# Design review: an antibody Fv against PolX

The target is DNA polymerase/3'-5' exonuclease PolX from Verrucomicrobiota, possibly a single domain of it.

Target sequence: MMEKNDIASVLDEIATFMELTGENPFKIRAYSAGARILENMTEDLGEVIASGKLADIPGLGEALVDKITTLRRDGVLPFHQKLKASIPAGLLEVMQIPGSARRRSARSGRSSPSRISRN

Starting Fv, numbered sequentially along each chain: VH: DVQLQESGPSLVKPSQTLSLTCSVTGDPFGFVFWSWIRKFPGNRLEYMGYVSILGVTYYNPSLKSRISITRDTSKNQYYLDLNSVTTEDTATYYCANDELDYWGQGTLVTVSA VL: DIVLTQSPATLSVTPGNSVSLSCRASQSVGTNLHWYQQKSHESPRLLIKYASTRHSGIPSRFRGRGRGTRFRLSINSVETEDFGMYFCQQDYSLTDTFGGGTKLEIK

Computed backbone of the complex, before any changes:
Amino acid sequence: MMEKNDIASVLDEIATFMELTGENPFKIRAYSAGARILENMTEDLGEVIASGKLADIPGLGEALVDKITTLRRDGVLPFHQKLKASIPAGLLEVMQIPGSARRRSARSGRSSPSRISRN
Amino acid sequence: DVQLQESGPSLVKPSQTLSLTCSVTGDPFGFVFWSWIRKFPGNRLEYMGYVSILGVTYYNPSLKSRISITRDTSKNQYYLDLNSVTTEDTATYYCANDELDYWGQGTLVTVSA
Amino acid sequence: DIVLTQSPATLSVTPGNSVSLSCRASQSVGTNLHWYQQKSHESPRLLIKYASTRHSGIPSRFRGRGRGTRFRLSINSVETEDFGMYFCQQDYSLTDTFGGGTKLEIK
């Protein structure tokens, strides 16, 4: 069961991967906007999904509602995994800024971060 | 209005390399990788692997030492090479898109001496 | 690999009657289970995606259901054009796998 802010991060990743593969800009913006909606939500996501009210939130279309629900329930989204599998590993490293891989060493003494693509 | 079509030899000798081409026409906007699948006599389907639009490949572990999937984006063509074939590689070979909702018509390849 | 087991292997039906086909996965695939039809000398045709969503252009007599490890495809009032092979396919894992198929034939 995935927490709300982790789900938002996955939606942002999907938007980034869609940008790299040349997807429709309206779709890309929908995923980014969905991430912001989840981050700013004050209600408990589990309760919102259980009551069926996730679909009532402006900016969350049927496809996003299904994907958010899947991520909450399963902690993984096969759509996301397949899209990620299309991206070269070196590019994934740069975009994720995995301070987690390189920056943990540097973070303990030095520098931080981010080479995330602009958009 | 995307169409896929496989081409290549229909007969290959054992120990040789099976080489097939998938030609794509129409506008494949939104597709992120291209797959190869084969169907053996007896109706068993096997996913072979893919190449992504950014050049990443994935191969079924059962084929990993023998398979290569490549592309020429200027021609909208995607290629399958399967090395060291045996009669057990006799199958109908299909190319398909990422979600497997667009398929070529398939090409039968027989491996025989 | 995730093994998909389809049953029955062959299903004989008189046109106009309804049938149900089964697909069982060796481990959970969530709703990442899809159904295909393949007629003689044709390529596979996607019928149902994500367990229950009909693909564009698929008649409403085809319905899918299930989640996890057990899935069914129902065909209400089978038509003569429906005879052929039916396959389930999962894409939950990186290596897609297919069921062994169910042959739908005229009784």

All structures and binding effects described here are computed predictions, not experimental findings.

## Heavy CDR2 and CDR3, with light CDR1

Step 1 makes heavy Y58V in CDR2. The starting design has no reliable pose, so no contacts can be assigned to the tyrosine. The takeaway is that predicted binding improves, and the variant becomes the incumbent. The valine only grazes target A85. That contact explains little, though shedding a bulky ring may let the loop settle against the target.

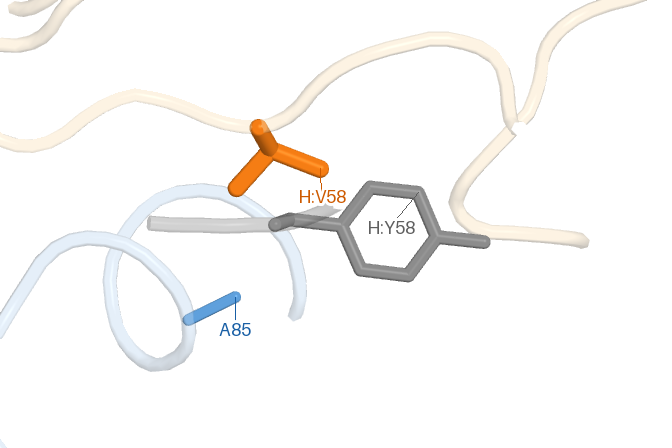
Heavy Y58V beside target A85, with the old side chain in gray, the new one in orange and target residues in blue. These views use one predicted model apiece and draw its polar contacts as dashes; the discussion ignores those that don't recur across predictions.

Step 2 tries light T31S in CDR1. The threonine rests against target R73 and hydrogen-bonds to target D74 through both side chain and backbone. Set against the incumbent, the variant is indistinguishable in predicted binding and is not kept. Serine gives up the R73 packing but retains the bonds to D74, suggesting that the methyl group is dispensable.

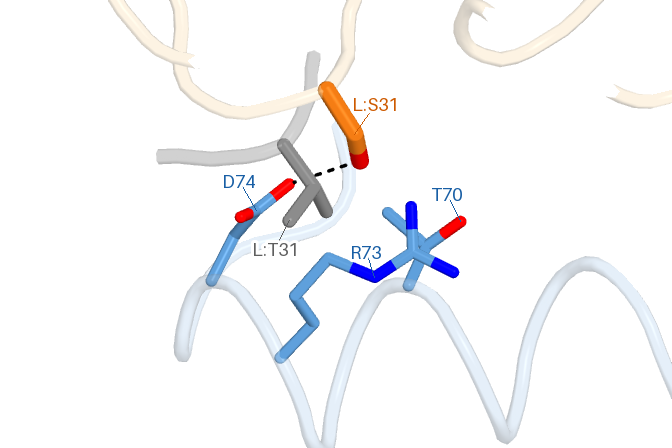
Light T31S with target T70, R73 and D74.

Step 3 combines heavy S52K+E99L. Heavy S52, in CDR2, brushes target S86, while heavy E99, in CDR3, forms a salt bridge with target K67 and lies against target F79. The variant is predicted to perform far worse than the incumbent, which stays. No dependable pose remains. Leucine cannot pair with K67, and lysine may be too long for the serine's place, but the two effects cannot be separated.

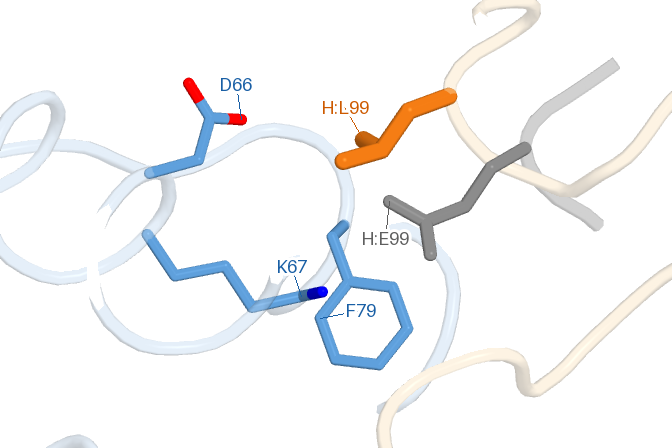
Heavy E99L with target D66, K67 and F79.

Step 4 pairs heavy S52D + light T31V, replacing the serine near target S86 and the threonine that engages target R73 and D74. This is probably a far worse binder, and it is dropped. Again the model finds no convincing pose. Valine has threonine's shape without the hydroxyl that D74 accepts, and aspartate brings a charge to a possibly confined spot. Either could be responsible.

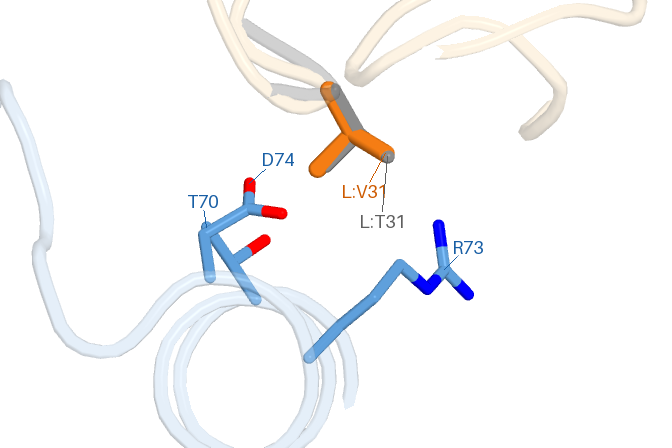
Light T31V, laid onto the earlier design's pose, with target T70, R73 and D74.

Step 5 makes light G30L, at a CDR1 glycine that only skims target D74. The substitution likely gives a tighter binder than the incumbent, and it is carried forward. Leucine packs against D74, although light R67 loses its packing on target R73 and light Y92 loosens from target V76. A side chain here plausibly covers surface that glycine leaves open.

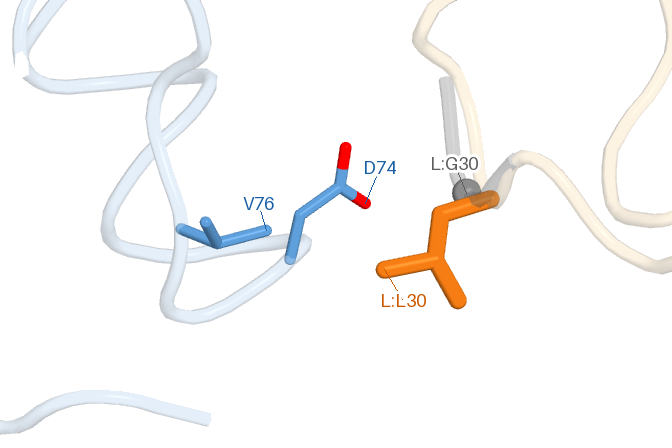
Light G30L with target D74 and V76.

## Around target T21 and the P78 helix

Step 6 combines heavy I53V + light Y92L. The CDR2 isoleucine sits against target T21, and the CDR3 tyrosine has marginal contact with target V76. With this pair the modelled interaction is reinforced, and both substitutions join the incumbent. Valine keeps the T21 contact, and leucine lightly touches target V76 and P78. Heavy F33 now packs on target F79, and light L94 on target Q81. Smaller side chains may let the Fv seat more closely, but neither substitution can be credited alone.

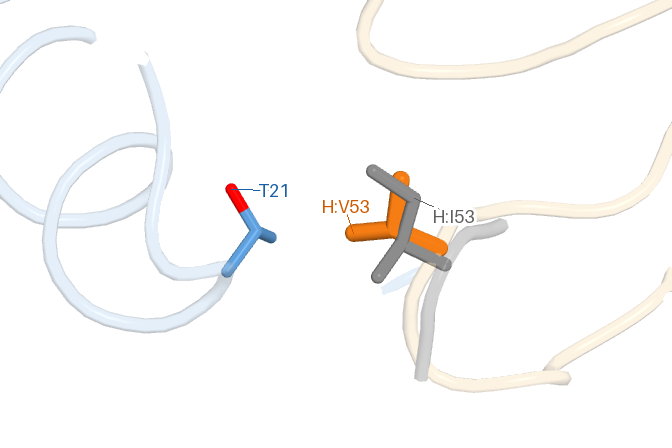
Heavy I53V with target T21.

Step 7 tests heavy F29P in CDR1, where the phenylalanine grazes the target loop residues E23 and N24. Here the takeaway is that predicted binding holds steady, and the incumbent is unchanged. Proline makes only a faint contact with target K27. The position appears too peripheral for its ring to matter.

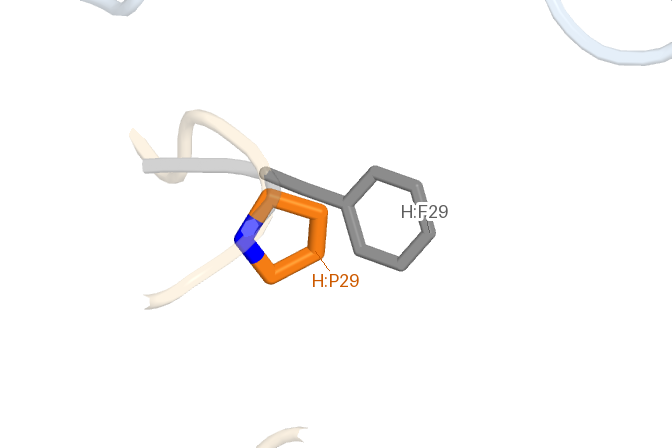
Heavy F29P, with no target residue close enough to be drawn.

Step 8 makes light L94W in CDR3. The leucine lies across target Q81, K82 and A85, on the face of a helix. Compared with the incumbent, predicted binding is far inferior, so leucine stays. Tryptophan keeps only the K82 contact, and heavy F33 comes off target F79. Light N32 gains a hydrogen bond to target D74, but light R67 ends up near the like charge of target R73. The indole is probably too large for this site and disturbs the fit around it.

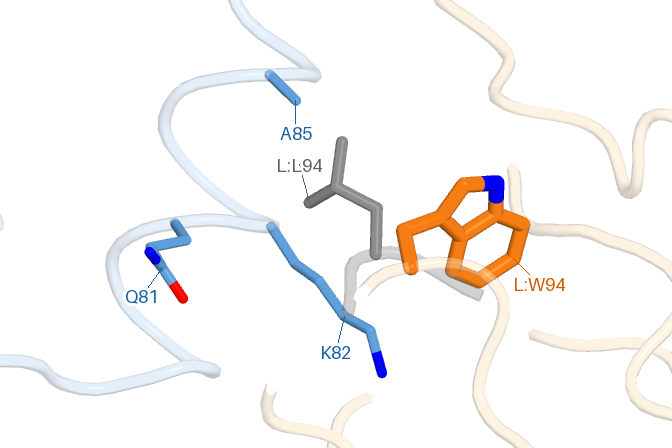
Light L94W with target Q81, K82 and A85.

Step 9 pairs heavy F33H + light L92D. Heavy F33, in CDR1, packs against target F79 and K82, while light L92 just reaches target V76 and P78. Against the target, the variant is expected to perform far worse than the incumbent, and it is set aside. It has no reliable pose. Both substitutions put polar groups beside largely nonpolar surface, a likely cost whose division between them is unknown.

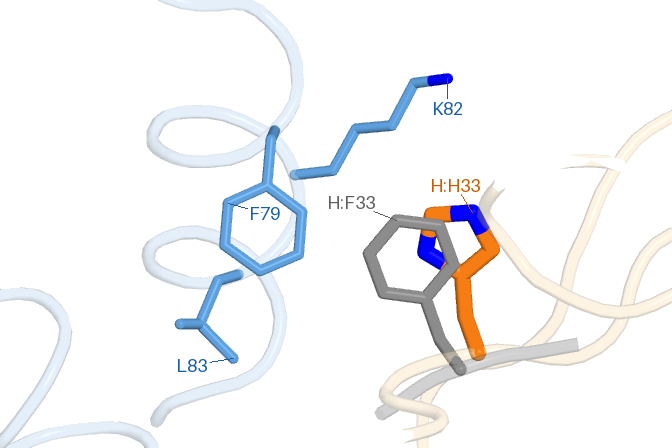
Heavy F33H with target F79, K82 and L83.

## CDR1 of both chains, and light CDR2

Step 10 combines heavy F31E + light Y50M. The CDR1 phenylalanine brushes target E23 and K27, and the CDR2 tyrosine rests on target D66 and T70. The result is probably a much worse binder, and neither substitution is kept. Glutamate grazes only E23, another acid, and methionine retains only T70. Heavy F29 gains packing on target N24, but light K49 loses its salt bridge to target E62. Charge repulsion and weaker anchoring along the D66 helix are both plausible causes.

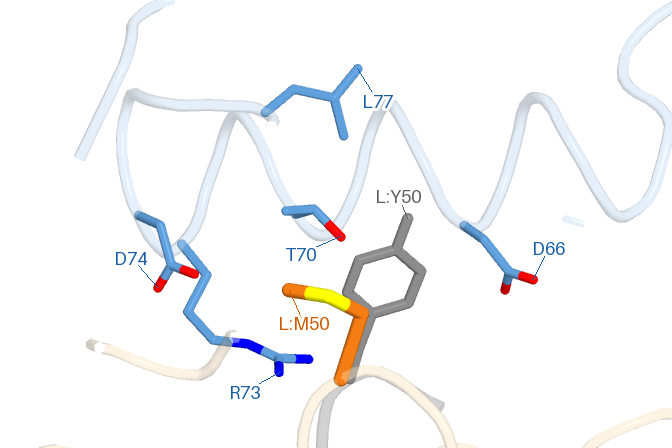
Light Y50M with target D66, T70, R73, D74 and L77.

Step 11 makes light N32S, at a CDR1 asparagine that packs against target P78. Relative to the incumbent, this likely makes a tighter binder, and it is adopted. Serine touches target D74 and P78 only lightly, while light Y50 gains packing on target L77. The benefit may be indirect, with the shorter side chain making room for the tyrosine.

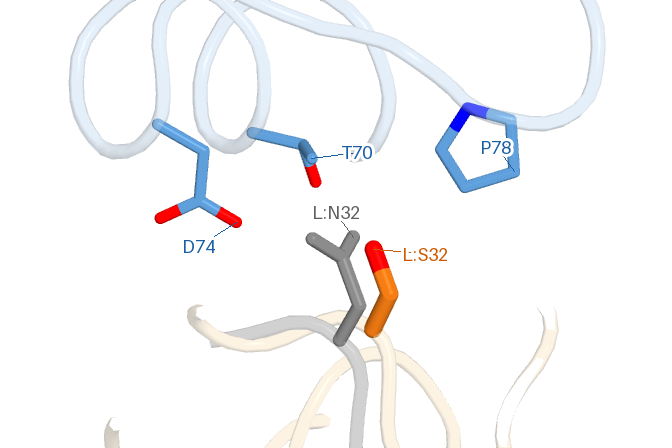
Light N32S with target T70, D74 and P78.

Step 12 tries heavy F29H, replacing the ring that skims target E23 and N24. The modelled interaction is undisturbed, and phenylalanine remains. Like proline before it, histidine just reaches target K27. That three such different residues fare alike suggests the position contributes little.

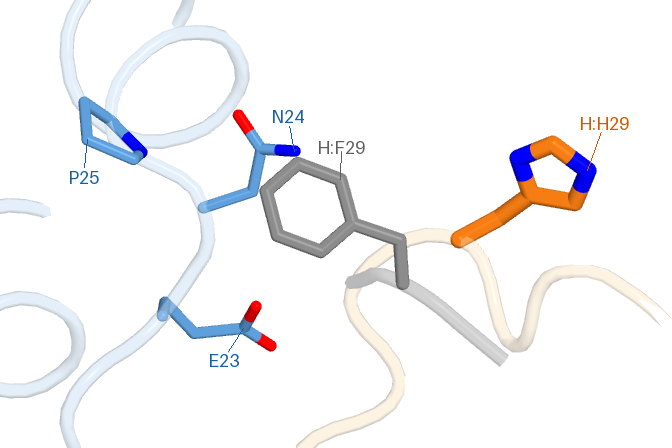
Heavy F29H with target E23, N24 and P25.

## The tips of heavy CDR2 and light CDR1

Step 13 makes heavy V53A, shortening the side chain that sits against target T21. The takeaway is no real change in predicted binding, so valine stays. Alanine still packs on T21. Isoleucine, valine and alanine all make this contact, which implies that it needs little bulk.

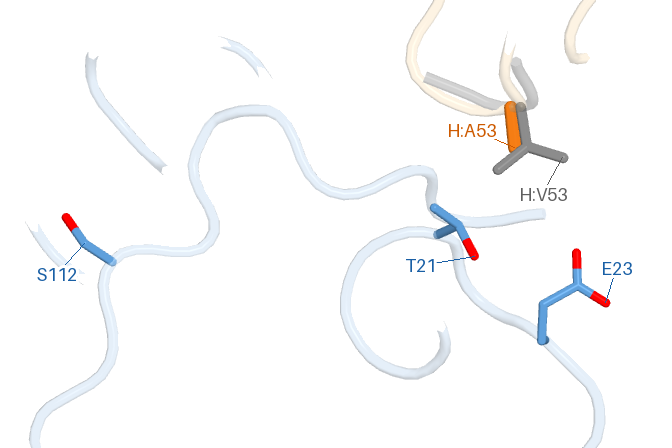
Heavy V53A with target T21, E23 and S112.

Step 14 combines heavy L54F+G55A. The leucine lies against target L20 and P88, and the glycine has no consistent target contact. When the variant is set against the incumbent, its predicted binding is about equal, and it is not retained. Phenylalanine keeps both contacts and adds target T21 and I87, while alanine makes no lasting contact. This nonpolar patch seems to accept a larger residue without rewarding it, unless the alanine offsets a gain.

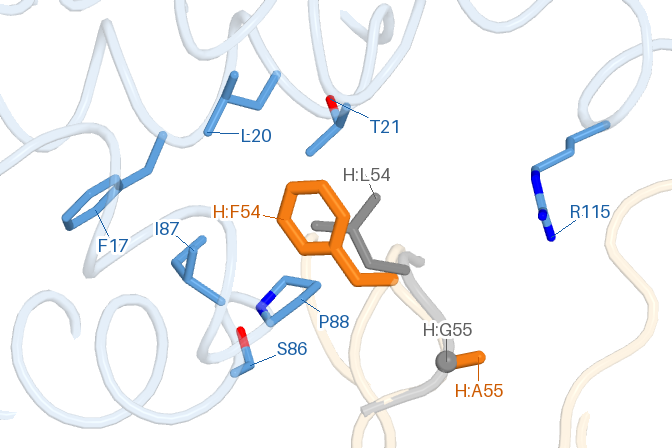
Heavy L54F+G55A with target residues including L20, T21, I87 and P88.

Step 15 tests light L30K, where leucine packs on target D74. The variant is predicted to perform on par with the incumbent, which stands. Lysine packs against target D74 and V76 and hydrogen-bonds to the D74 backbone. Its aliphatic stem probably stands in for leucine. Taken with the earlier glycine, this suggests that having a substantial side chain matters more than its charge.

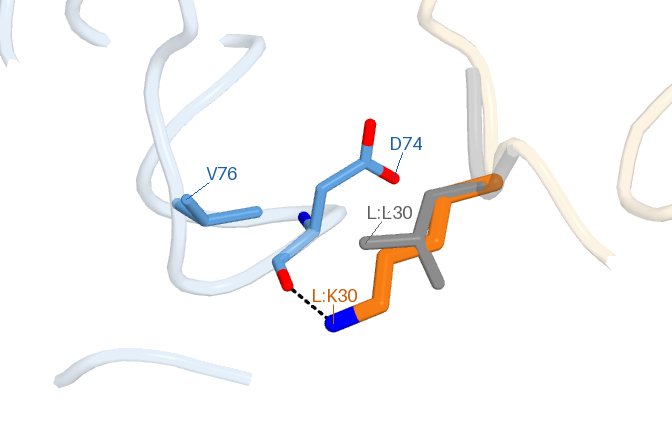
Light L30K with target D74 and V76.

Step 16 revisits light T31S, now flanked by light L30 and S32. Here the threonine packs on and hydrogen-bonds to both target R73 and D74, with a backbone bond to D74 as well. The change is probably neutral, and threonine stays. Serine preserves the hydrogen bonds and the R73 packing, although packing on D74 lapses and light Y50 leaves target L77. Again the polar contacts look more important than the methyl group.

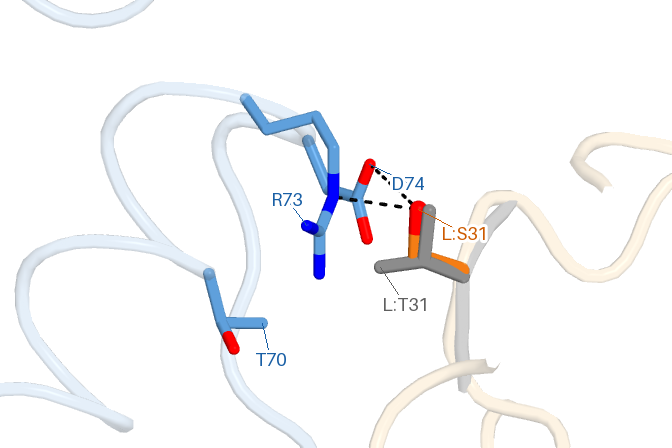
Light T31S with target T70, R73 and D74.

## Around target K82

Step 17 pairs heavy Y50S + light S93N. The CDR2 tyrosine packs along target K82 and hydrogen-bonds to its backbone, while the CDR3 serine merely grazes K82. The pair likely makes a far looser binder than the incumbent and is discarded. Neither new residue holds a target contact, and the pose shifts. Heavy F33 gains target A85 and S86, and heavy L54 gains target I87, but heavy V32 and D98 leave target F79 and light L94 leaves target Q81. Losing the tyrosine's grip is the more natural explanation, though it is not tested alone.

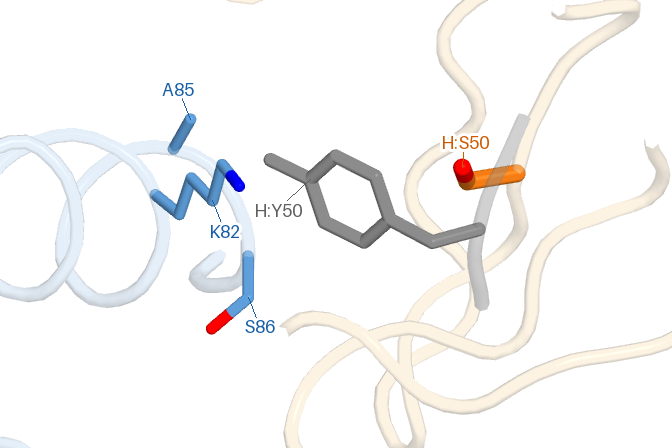
Heavy Y50S with target K82, A85 and S86.

## What the target asks of a binder

The best design is the incumbent from step 11, carrying heavy I53V+Y58V and light G30L+N32S+Y92L. It is predicted to bind far better than the start, and its modelled interface is confident.

Final sequence: VH: DVQLQESGPSLVKPSQTLSLTCSVTGDPFGFVFWSWIRKFPGNRLEYMGYVSVLGVTVYNPSLKSRISITRDTSKNQYYLDLNSVTTEDTATYYCANDELDYWGQGTLVTVSA VL: DIVLTQSPATLSVTPGNSVSLSCRASQSVLTSLHWYQQKSHESPRLLIKYASTRHSGIPSRFRGRGRGTRFRLSINSVETEDFGMYFCQQDLSLTDTFGGGTKLEIK

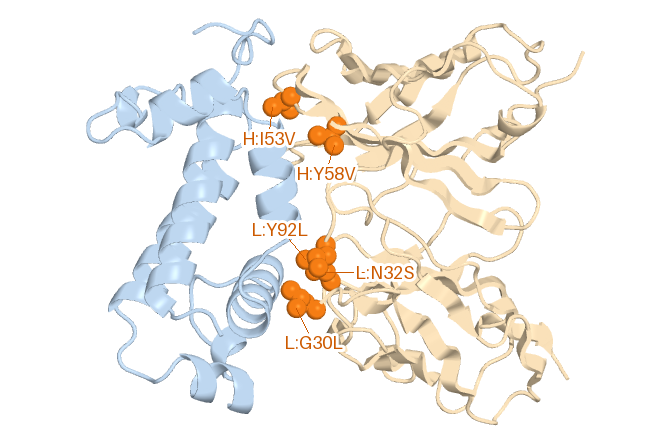
The final complex, with the target in pale blue, the binder in pale orange and side chains that differ from the start as orange spheres.

The predictions favor a nonpolar core over target F79 and K82. Heavy V32 covers target M18, F79 and L83, and the heavy F33 ring spans F79 and K82. Heavy Y50 holds K82 through packing and a backbone hydrogen bond, and light L94 suits target Q81, K82 and A85 better than tryptophan does. Alongside, heavy S52 bonds to the backbone of target S86, a small hydrophobic residue at heavy 53 meets target T21, and leucine or phenylalanine at heavy 54 covers target L20 and P88.

Complementary charges surround this core in the model: heavy E99 with target K67, light D96 with target K82, and light K49 with target E62 and D66. Near target R73 and D74, the predictions favor a substantial side chain at light 30, a hydroxyl at light 31 and a small residue at light 32, with light Y50 resting on target T70 and L77. Valine is preferred to tyrosine at heavy 58, while heavy 29 is tolerant.

The clearest thing to avoid is added bulk at light 94. The predictions also count against charge at heavy 31, heavy 52 or light 92, removing the acid at heavy 99 or the hydroxyl at light 31, and replacing heavy F33 or the tyrosine at position 50 of either chain. Each of these comes from a paired substitution, so its individual cost remains uncertain.